# Shaping a minibinder against a clostridial UPF0102 protein

The binder covers a surface of the Clostridia protein GXW96_12155, a UPF0102 family member, formed by a helix, a neighboring strand and the loops around them. Every structure and every statement about binding below comes from computational prediction, not experiment.

Target sequence: MNTRIKGNRGEDIAARYIEQNGGVILARNHCVRGGEVDIIFRQGGDIVFCEVKTRSNQRFGTGAEAVTPAKRKRICRAALDYAYRNKIVDERMRFDIIEIMGGKISHIKNAFEFIAPDGE

Starting binder, 89 residues: MSYDELRRRLVELVRKYDPKSKKFEEELRKILRSRGRRTPRDFFTSLDLSLRVAARLSGAEEEIEEVLKRIREFRERYEKAGYSEEELR

In silico complex, binder last:
């Protein structure tokens, strides 16, 4: 078992949650230069780019605040690449955060807006 | 709505109206309703991503750049004006 699988325990929990709630996983760990997104799924008429946060203690902030602006830009870069490679031009798209803390799942839908990555 | 149709409507919008004007907002909202968008956040996410992807696929990135700039200016004013994230109508 490689370390990548071992390190994805929270992502596996999130993926199961997504599937149990009517989502269809399209991709996991989509990575590009300067960007990454943990899970991409379809739910309803939406394509969702999802970041997964696993926390070991009590929450001290909102899940949206836990994903910094710099991280949001990295997620947005990966999202744009995914959408381009899959020719997604007429779909509703959004960014979600799934936070897992002490076995509790918090799904924050539409957590932040697309921000164009710096053009270079 | 196809990319070409969306692009034409947005280019016309940008050329015809000042993005600061109420009329620009009214016309952009009509385009929003035709796409079935629910909130400002998911609308602007979908619009920005879709336009960028479509422009890249067709080699029209320079053509759409001004449209994206104007929409971004409107979005920034919309957000700073404190409009709620209630559904766009």
């Amino acid at each position: 078992m490689n370390t990548r699988i071992k390190g994805n325990r929270g992502e596996d929990i999130a993926a199961r949650y997504i599937e149990q709630n009517g989502g269809v996983i399209l991709a996991r760990n989509h990575c590009v230069r300067g960007g990454e997104v943990d899970i991409i799924f379809r739910q309803g008429g939406d394509i969702v780019f999802c970041e997964v946060k696993t926390r070991s203690n009590q929450r001290f902030g909102t899940g949206a605040e836990a994903v910094t602006p710099a991280k949001r830009k990295r997620i947005c870069r990966a999202a744009l690449d995914y959408a381009y490679r899959n020719k997604i031009v007429d779909e509703r798209m959004r960014f979600d955060i799934i936070e897992i803390m002490g076995g509790k799942i918090s799904h924050i839908k539409n957590a932040f807006e697309f921000i164009a990555p710096d053009g270079e | 709505m196809s990319y070409d149709e969306l692009r034409r409507r947005l280019v016309e919008l940008v050329r015809k109206y000042d993005p600061k004007s109420k009329k620009f907002e009214e016309e952009l909202r009509k385009i929003l309703r035709s796409r079935g968008r629910r909130t400002p956040r998911d609308f602007f996410t979908s619009l920005d991503l879709s336009l960028r992807v479509a422009a890249r696929l067709s080699g029209a990135e320079e053509e759409i750049e001004e449209v994206l700039k104007r929409i971004r200016e409107f979005r920034e004013r919309y957000e700073k004006a404190g409009y709620s994230e209630e559904e766009l109508r």

Initially, the binder's third helix lies across target L80, A83, Y84, V89, M93, F95 and F114, with charged target residues D90, R92 and E113 nearby. Each mutant is made from, and compared with, the best design so far, called the template. All replacements are in the binder.

## Mutant 1: R35E/D48L

R35E/D48L is predicted to bind far more weakly. In the template, loop residue R35 forms a salt bridge with target D90, and D48 in the third helix rests against target F114. Glutamate could turn the attraction into repulsion, but the mutant has no reliable docked position, so neither replacement can be singled out.

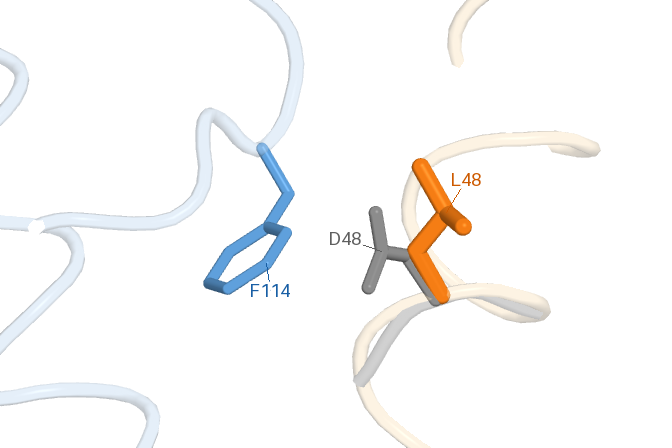
D48L beside target F114, with the old side chain gray, the new one orange and target residues blue. Dashes in these pictures mark polar contacts in a single prediction; only those that persist from model to model count as bonds in the text.

## Mutant 2: L49V/R56V

L49V/R56V is expected to hurt binding. Both positions lie in the third helix. L49 reaches target L80, M93, F95 and F114, whereas the shorter valine keeps only M93 and F114. Position 56 still touches target Y84, so an underfilled hydrophobic patch around position 49 is the likelier explanation.

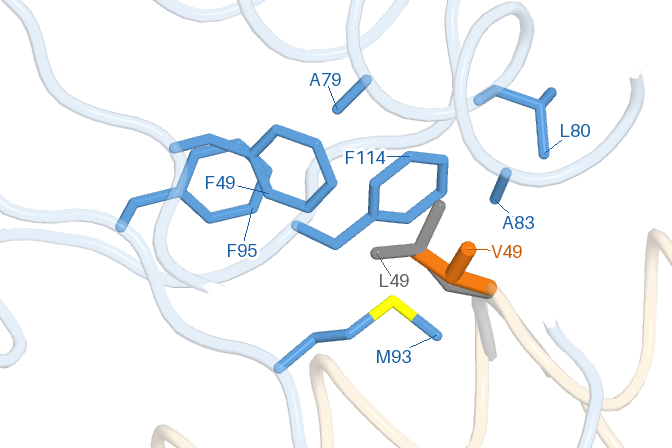
L49V among target L80, M93, F95 and F114.

## Mutant 3: R29E/D42N

R29E/D42N is predicted to bind more tightly and becomes the template. Position 29, in the second helix, makes no lasting target contact in either form. Loop residue 42 trades a salt bridge with target R92 for hydrogen bonds to target D46 and the M93 backbone, plus packing on R94. Unlike aspartate, asparagine can donate side-chain hydrogen bonds, which may suit this site. The gain comes even though binder R35 and R38 lose their target contacts.

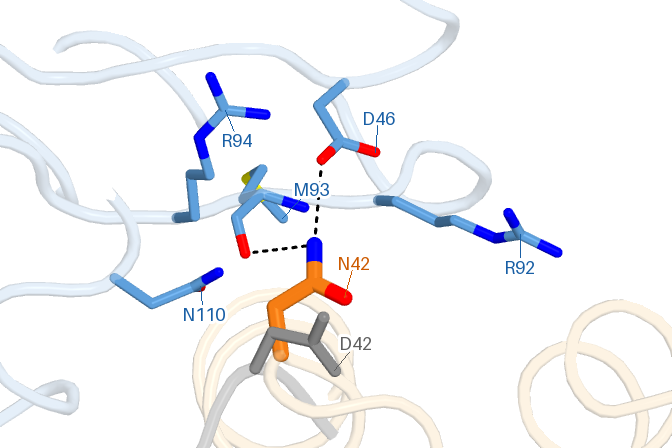
D42N near target D46, R92, M93 and R94.

## Mutant 4: R7L/V53Y

R7L/V53Y is expected to hurt binding severely. The template's R7, in the first helix, touches target E91, while V53 nestles among target A83, Y84, K87 and V89. Tyrosine may be too large for that space, although no dependable complex emerges to confirm a clash.

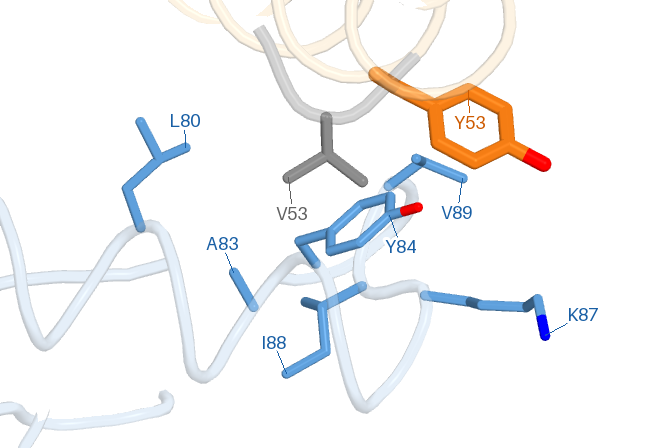
V53Y, overlaid on the template's pose, near target A83, Y84, K87 and V89.

## Mutant 5: R35L/S50A/R56I/L57A

R35L/S50A/R56I/L57A is expected to help, and all four replacements are carried forward. Position 35 is already out of contact. In the third helix, A50 keeps serine's contact with target V89, I56 adds target L80 to its Y84 contact, and A57 largely withdraws from target Y84 and K87. Nonpolar side chains at 50 and 56 plausibly match their greasy neighbors better, but the credit belongs to the set.

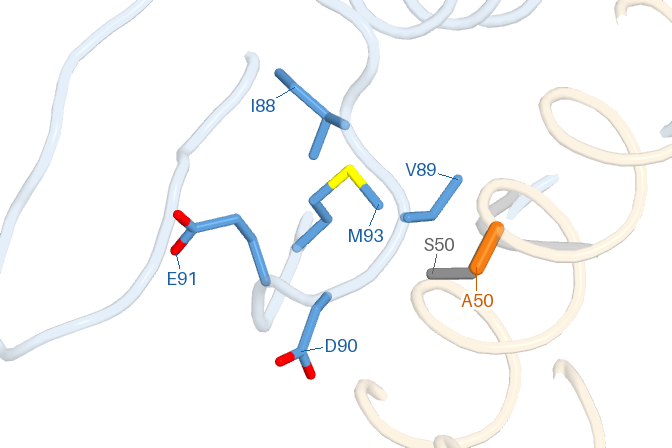
S50A beside target I88, V89 and M93.

## Mutant 6: F44W/S58K

F44W/S58K is predicted to tighten binding, giving a new template. F44 only grazes target E113, and neither new side chain in the third helix touches the target steadily, so direct contacts do not explain the gain. A subtle repositioning may contribute: binder V11 meets target V89, N42 regains target D46 and L49 regains target F95, while R41 loses contact with target residues 111 to 113.

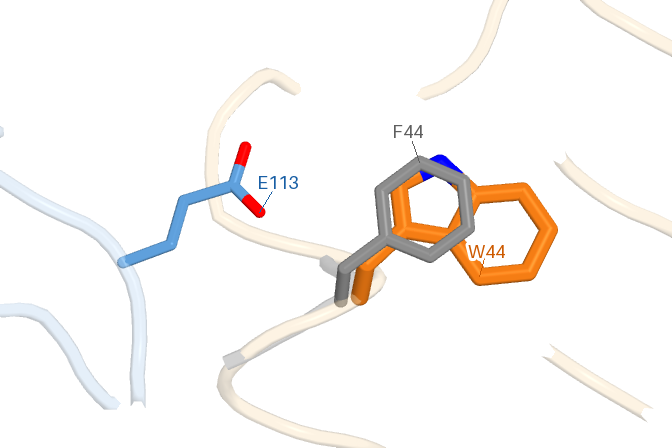
F44W near target E113.

## Mutant 7: N42E/A57I

Weaker binding is predicted for N42E/A57I. Glutamate at 42 forfeits the hydrogen bonds to target D46 and the M93 backbone, and brings a negative charge toward an aspartate. I57 restores packing on target Y84 and K87, but any benefit is apparently too small to compensate.

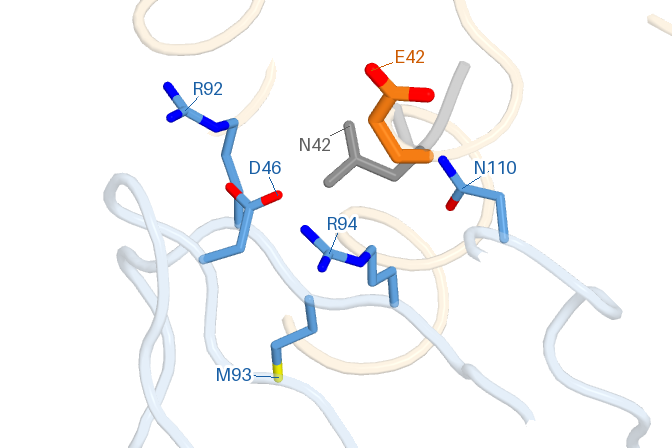
N42E near target D46, R92, M93 and R94.

## Mutant 8: A50G/E85R

A50G/E85R is expected to hurt. Without alanine's methyl group, position 50 only brushes target V89, and glycine also tends to destabilize helices. The replacement at 85, in the binder's second strand, removes a like-charge pairing with target E113, but arginine finds no steady partner. Binder N42 also loses target D46, and I56 loses target L80.

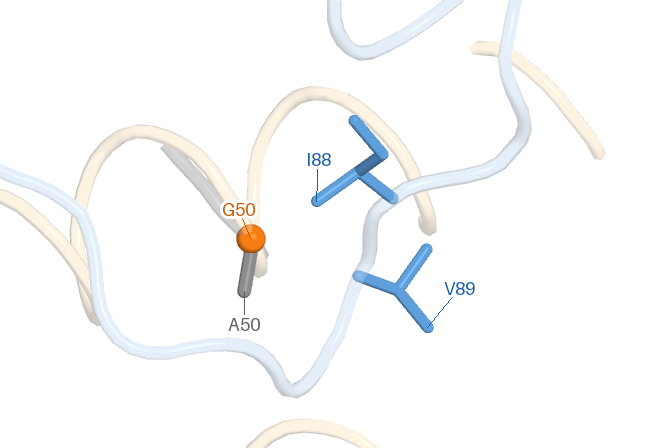
A50G beside target I88 and V89.

## Mutant 9: V11S/D48M

V11S/D48M is predicted to bind much more weakly. The small, polar S11 gives up most of valine's packing on target V89, and nearby binder R8 loses its salt bridge to target D90. M48 still lies against target F114. The contacts suggest a loosened first helix, though a cost from replacing D48 remains possible.

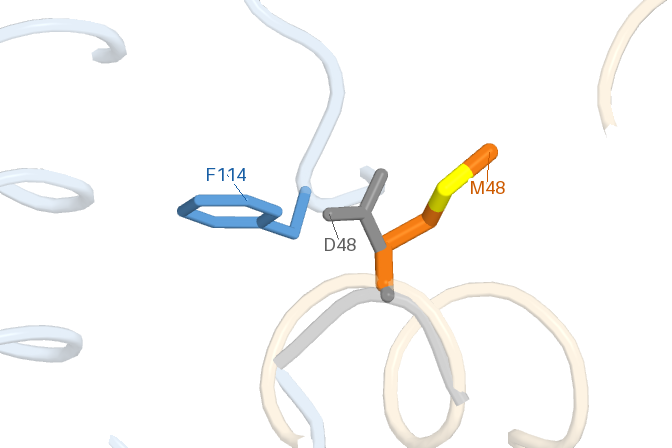
D48M against target F114.

## Mutant 10: S46R/E85N

A large loss of binding is predicted for S46R/E85N. The template's S46, in the third helix, hydrogen-bonds to the backbone of target M93. Arginine may be too long for so close an approach, and could be repelled by target R92. With no trustworthy placement of the mutant, the effect of removing E85's charge near target E113 is unknown.

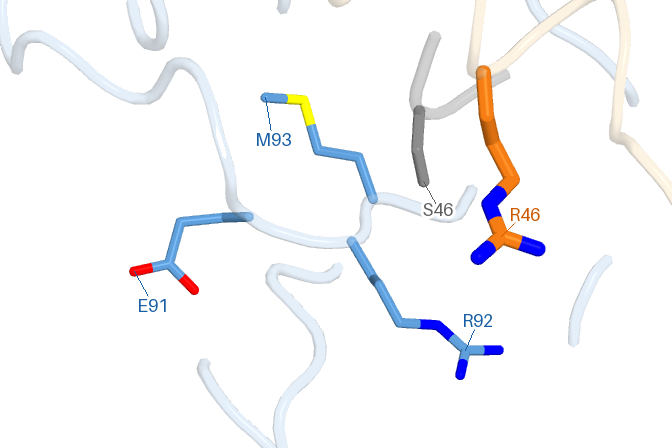
S46R near target E91, R92 and M93.

## Mutant 11: R8M/R41S/S46A/R75G

R8M/R41S/S46A/R75G is expected to hurt badly. M8 cannot keep the salt bridge to target D90, loop residue S41 no longer reaches target N110, and A46 lacks the hydroxyl that bonded to the target M93 backbone. In the fourth helix, G75 abandons a salt bridge to target E113. The binder shifts on the surface, probably because several anchors disappear together.

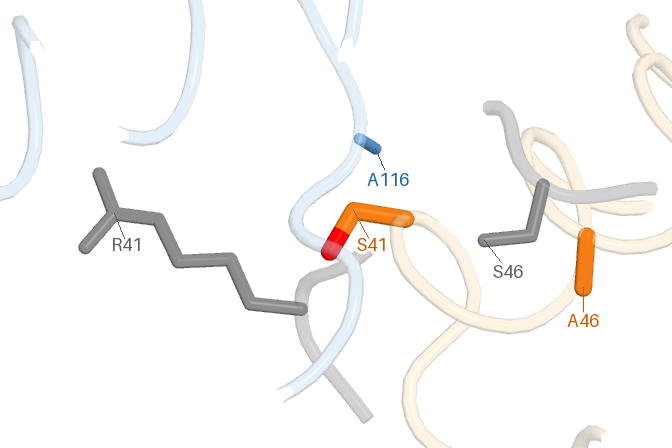
S46A and R41S with target A116, the old binder overlaid on the new pose.

## Mutant 12: R8M/R41D/V53A/R75M

R8M/R41D/V53A/R75M is predicted to bind far more weakly. Methionines at 8 and 75 cannot pair electrostatically with target D90 and E113, and binder R7 loses its D90 bridge too. D41 scarcely reaches target N110, while A53 retains target A83 and Y84 but loses V89. New packing of M8 on target V89 seems a poor exchange for these losses.

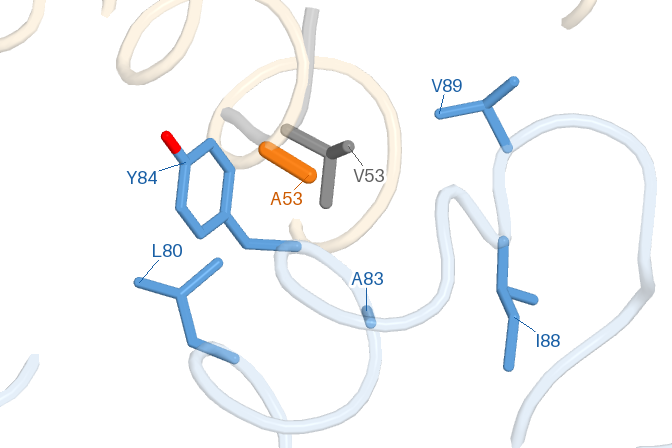
V53A near target A83, Y84 and V89.

## Mutant 13: R8K/N42E/R52H/E85K

R8K/N42E/R52H/E85K is expected to weaken binding greatly. K8 stays positive and touches target D90, yet neither it nor binder R7 forms a salt bridge there. E42 exchanges asparagine's hydrogen bonds for a bridge to target R92. H52 preserves packing on target L80 and F114, and K85 has no steady contact. Even with binder R41 newly bridging target E113, the new charge pairs seem unable to replace the old interactions.

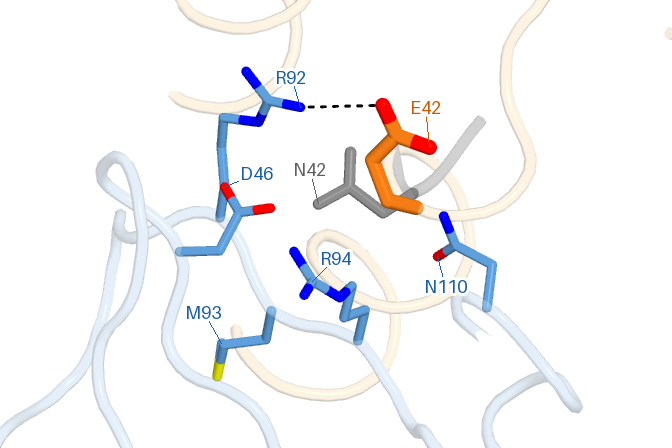
N42E with target D46, R92, M93 and R94.

## Mutant 14: A57R/R75Q

Much weaker binding is predicted for A57R/R75Q. R57 packs on target Y84, but places a positive charge near target K87. Neutral Q75 loses the salt bridge to target E113, and binder L49 slips off target F95. Either replacement could contribute to the loss.

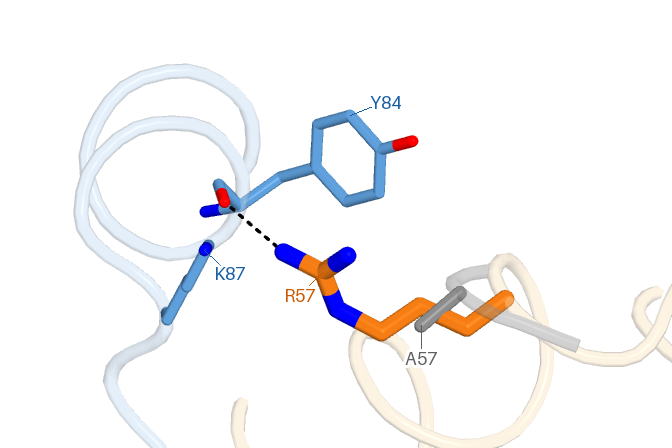
A57R beside target Y84 and K87.

## Mutant 15: D4F/V11Y/S46I/L49Y

D4F/V11Y/S46I/L49Y is expected to hurt severely, and the mutant cannot be placed with confidence. F4 removes the charge that links the first helix to target R92, and I46 removes the hydroxyl facing the target M93 backbone. Tyrosines replace V11, on target V89, and L49, in the hydrophobic center. Crowding is a reasonable but untested explanation.

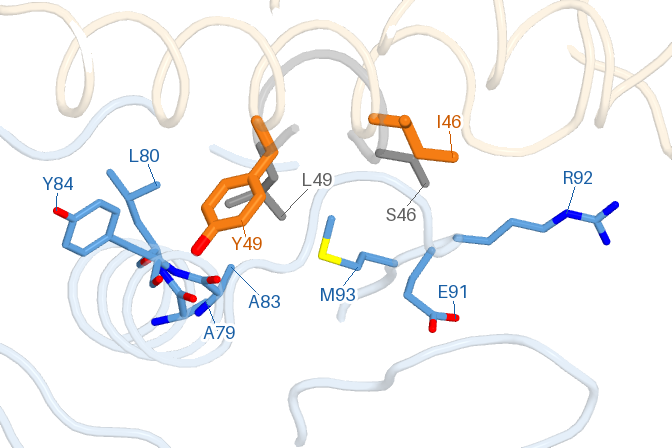
L49Y and S46I, overlaid on the template's pose, near target L80, A83, R92 and M93.

## Mutant 16: D4F/R7Q/L49A/V53G

D4F/R7Q/L49A/V53G is predicted to bind far more weakly, with no convincing docked arrangement. The first two replacements remove the charges that pair with target R92 and D90. The others strip away side chains covering the target's surface from Y84 and V89 across to F114, presumably leaving cavities.

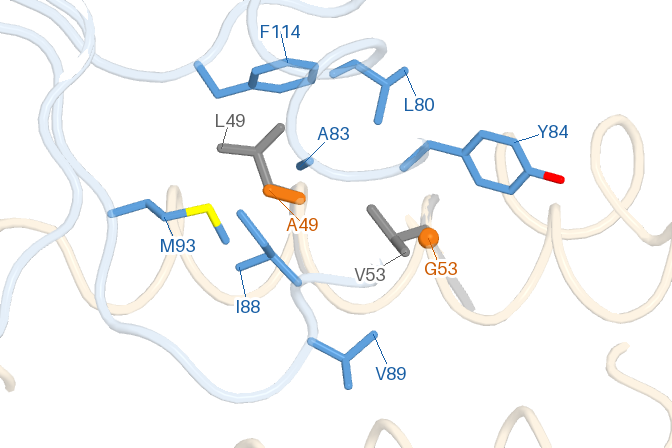
L49A and V53G, overlaid on the template's pose, near target L80, Y84, V89, M93 and F114.

## Mutant 17: R41E/R75Y

R41E/R75Y is expected to hurt. E41 hydrogen-bonds to target N110, where arginine simply packed, but Y75 makes no steady contact. Binder R72 takes over the salt bridge to target E113, perhaps cushioning the loss, while binder L49 loses target F95.

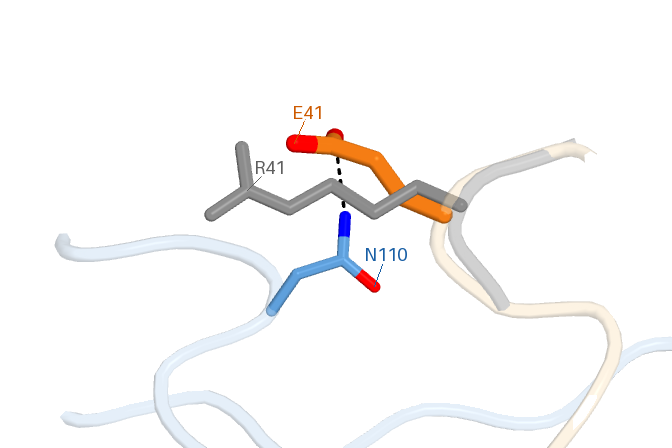
R41E beside target N110.

## Mutant 18: I56M/R75Y

I56M/R75Y is predicted to bind more weakly. Methionine touches target L80 and Y84 just as isoleucine does, whereas Y75 gives up the bridge to target E113 and binder L49 again leaves target F95. This points toward position 75, although methionine's greater flexibility may also carry a cost.

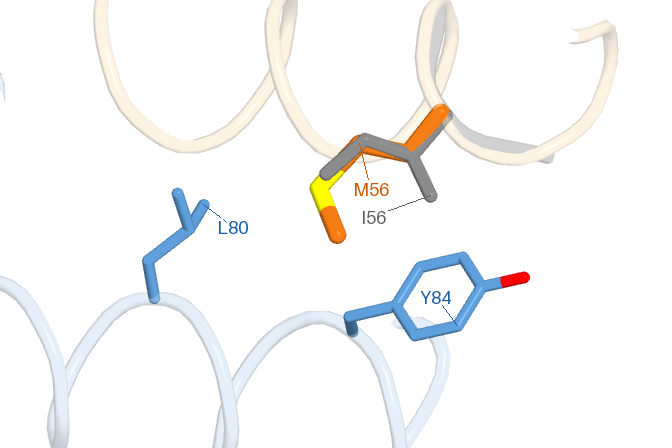
I56M against target L80 and Y84.

## Mutant 19: L49A/R75Y

L49A/R75Y is expected to hurt greatly, and yields no reliable complex. Alanine is too short to reproduce leucine's reach across target L80, M93, F95 and F114, and tyrosine lacks the charge for target E113. Since R75Y accompanies milder predicted losses in mutants 17 and 18, L49A probably accounts for the added severity.

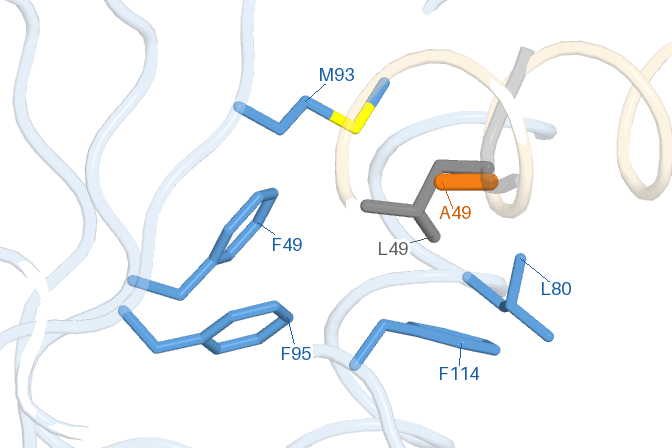
L49A among target L80, M93, F95 and F114.

## What the target wants from a binder

Mutant 6 is the best design overall. It carries R29E/R35L/D42N/F44W/S50A/R56I/L57A/S58K, has a confidently modelled interface, and is predicted to bind far more tightly than the starting binder.

Final sequence: MSYDELRRRLVELVRKYDPKSKKFEEELEKILRSLGRRTPRNFWTSLDLALRVAAIAKGAEEEIEEVLKRIREFRERYEKAGYSEEELR

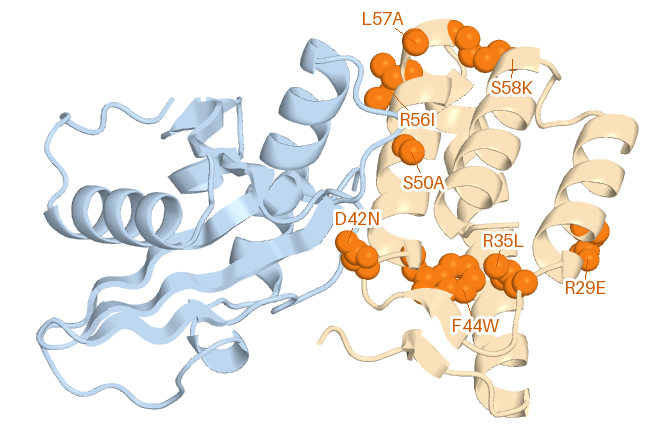
The final complex, with the target pale blue, the binder pale orange and side chains that differ from the start shown as orange spheres.

Because the replacements always come in groups, preferences at single positions are inferences. The predictions favor a closely fitted nonpolar center: binder L49 on target L80, M93, F95 and F114, V53 on target A83, Y84 and V89, and I56 on target L80 and Y84. Binder A50 and V11 also cover target V89. Mutants that shrink or enlarge positions 11, 49 or 53 all fare worse.

Beside this center, the predictions favor compact, neutral hydrogen-bonding residues. Binder N42 engages target D46 and the M93 backbone, S46 bonds to that same backbone, and T45 bonds to the backbone of target F114. At the rim, they favor complementary charges: binder R7 and R8 for target D90, D4 for target R92, and R75 for target E113.

The changes to avoid, on these predictions, are an acid at 42, loss of the serine at 46, glycine at 50 or 53, and removal of the rim salt bridges. Extra contact is not enough in itself: no mutant with a larger residue at 57, a nonpolar one at 48 or a replacement of the seemingly repulsive E85 is predicted to bind more tightly.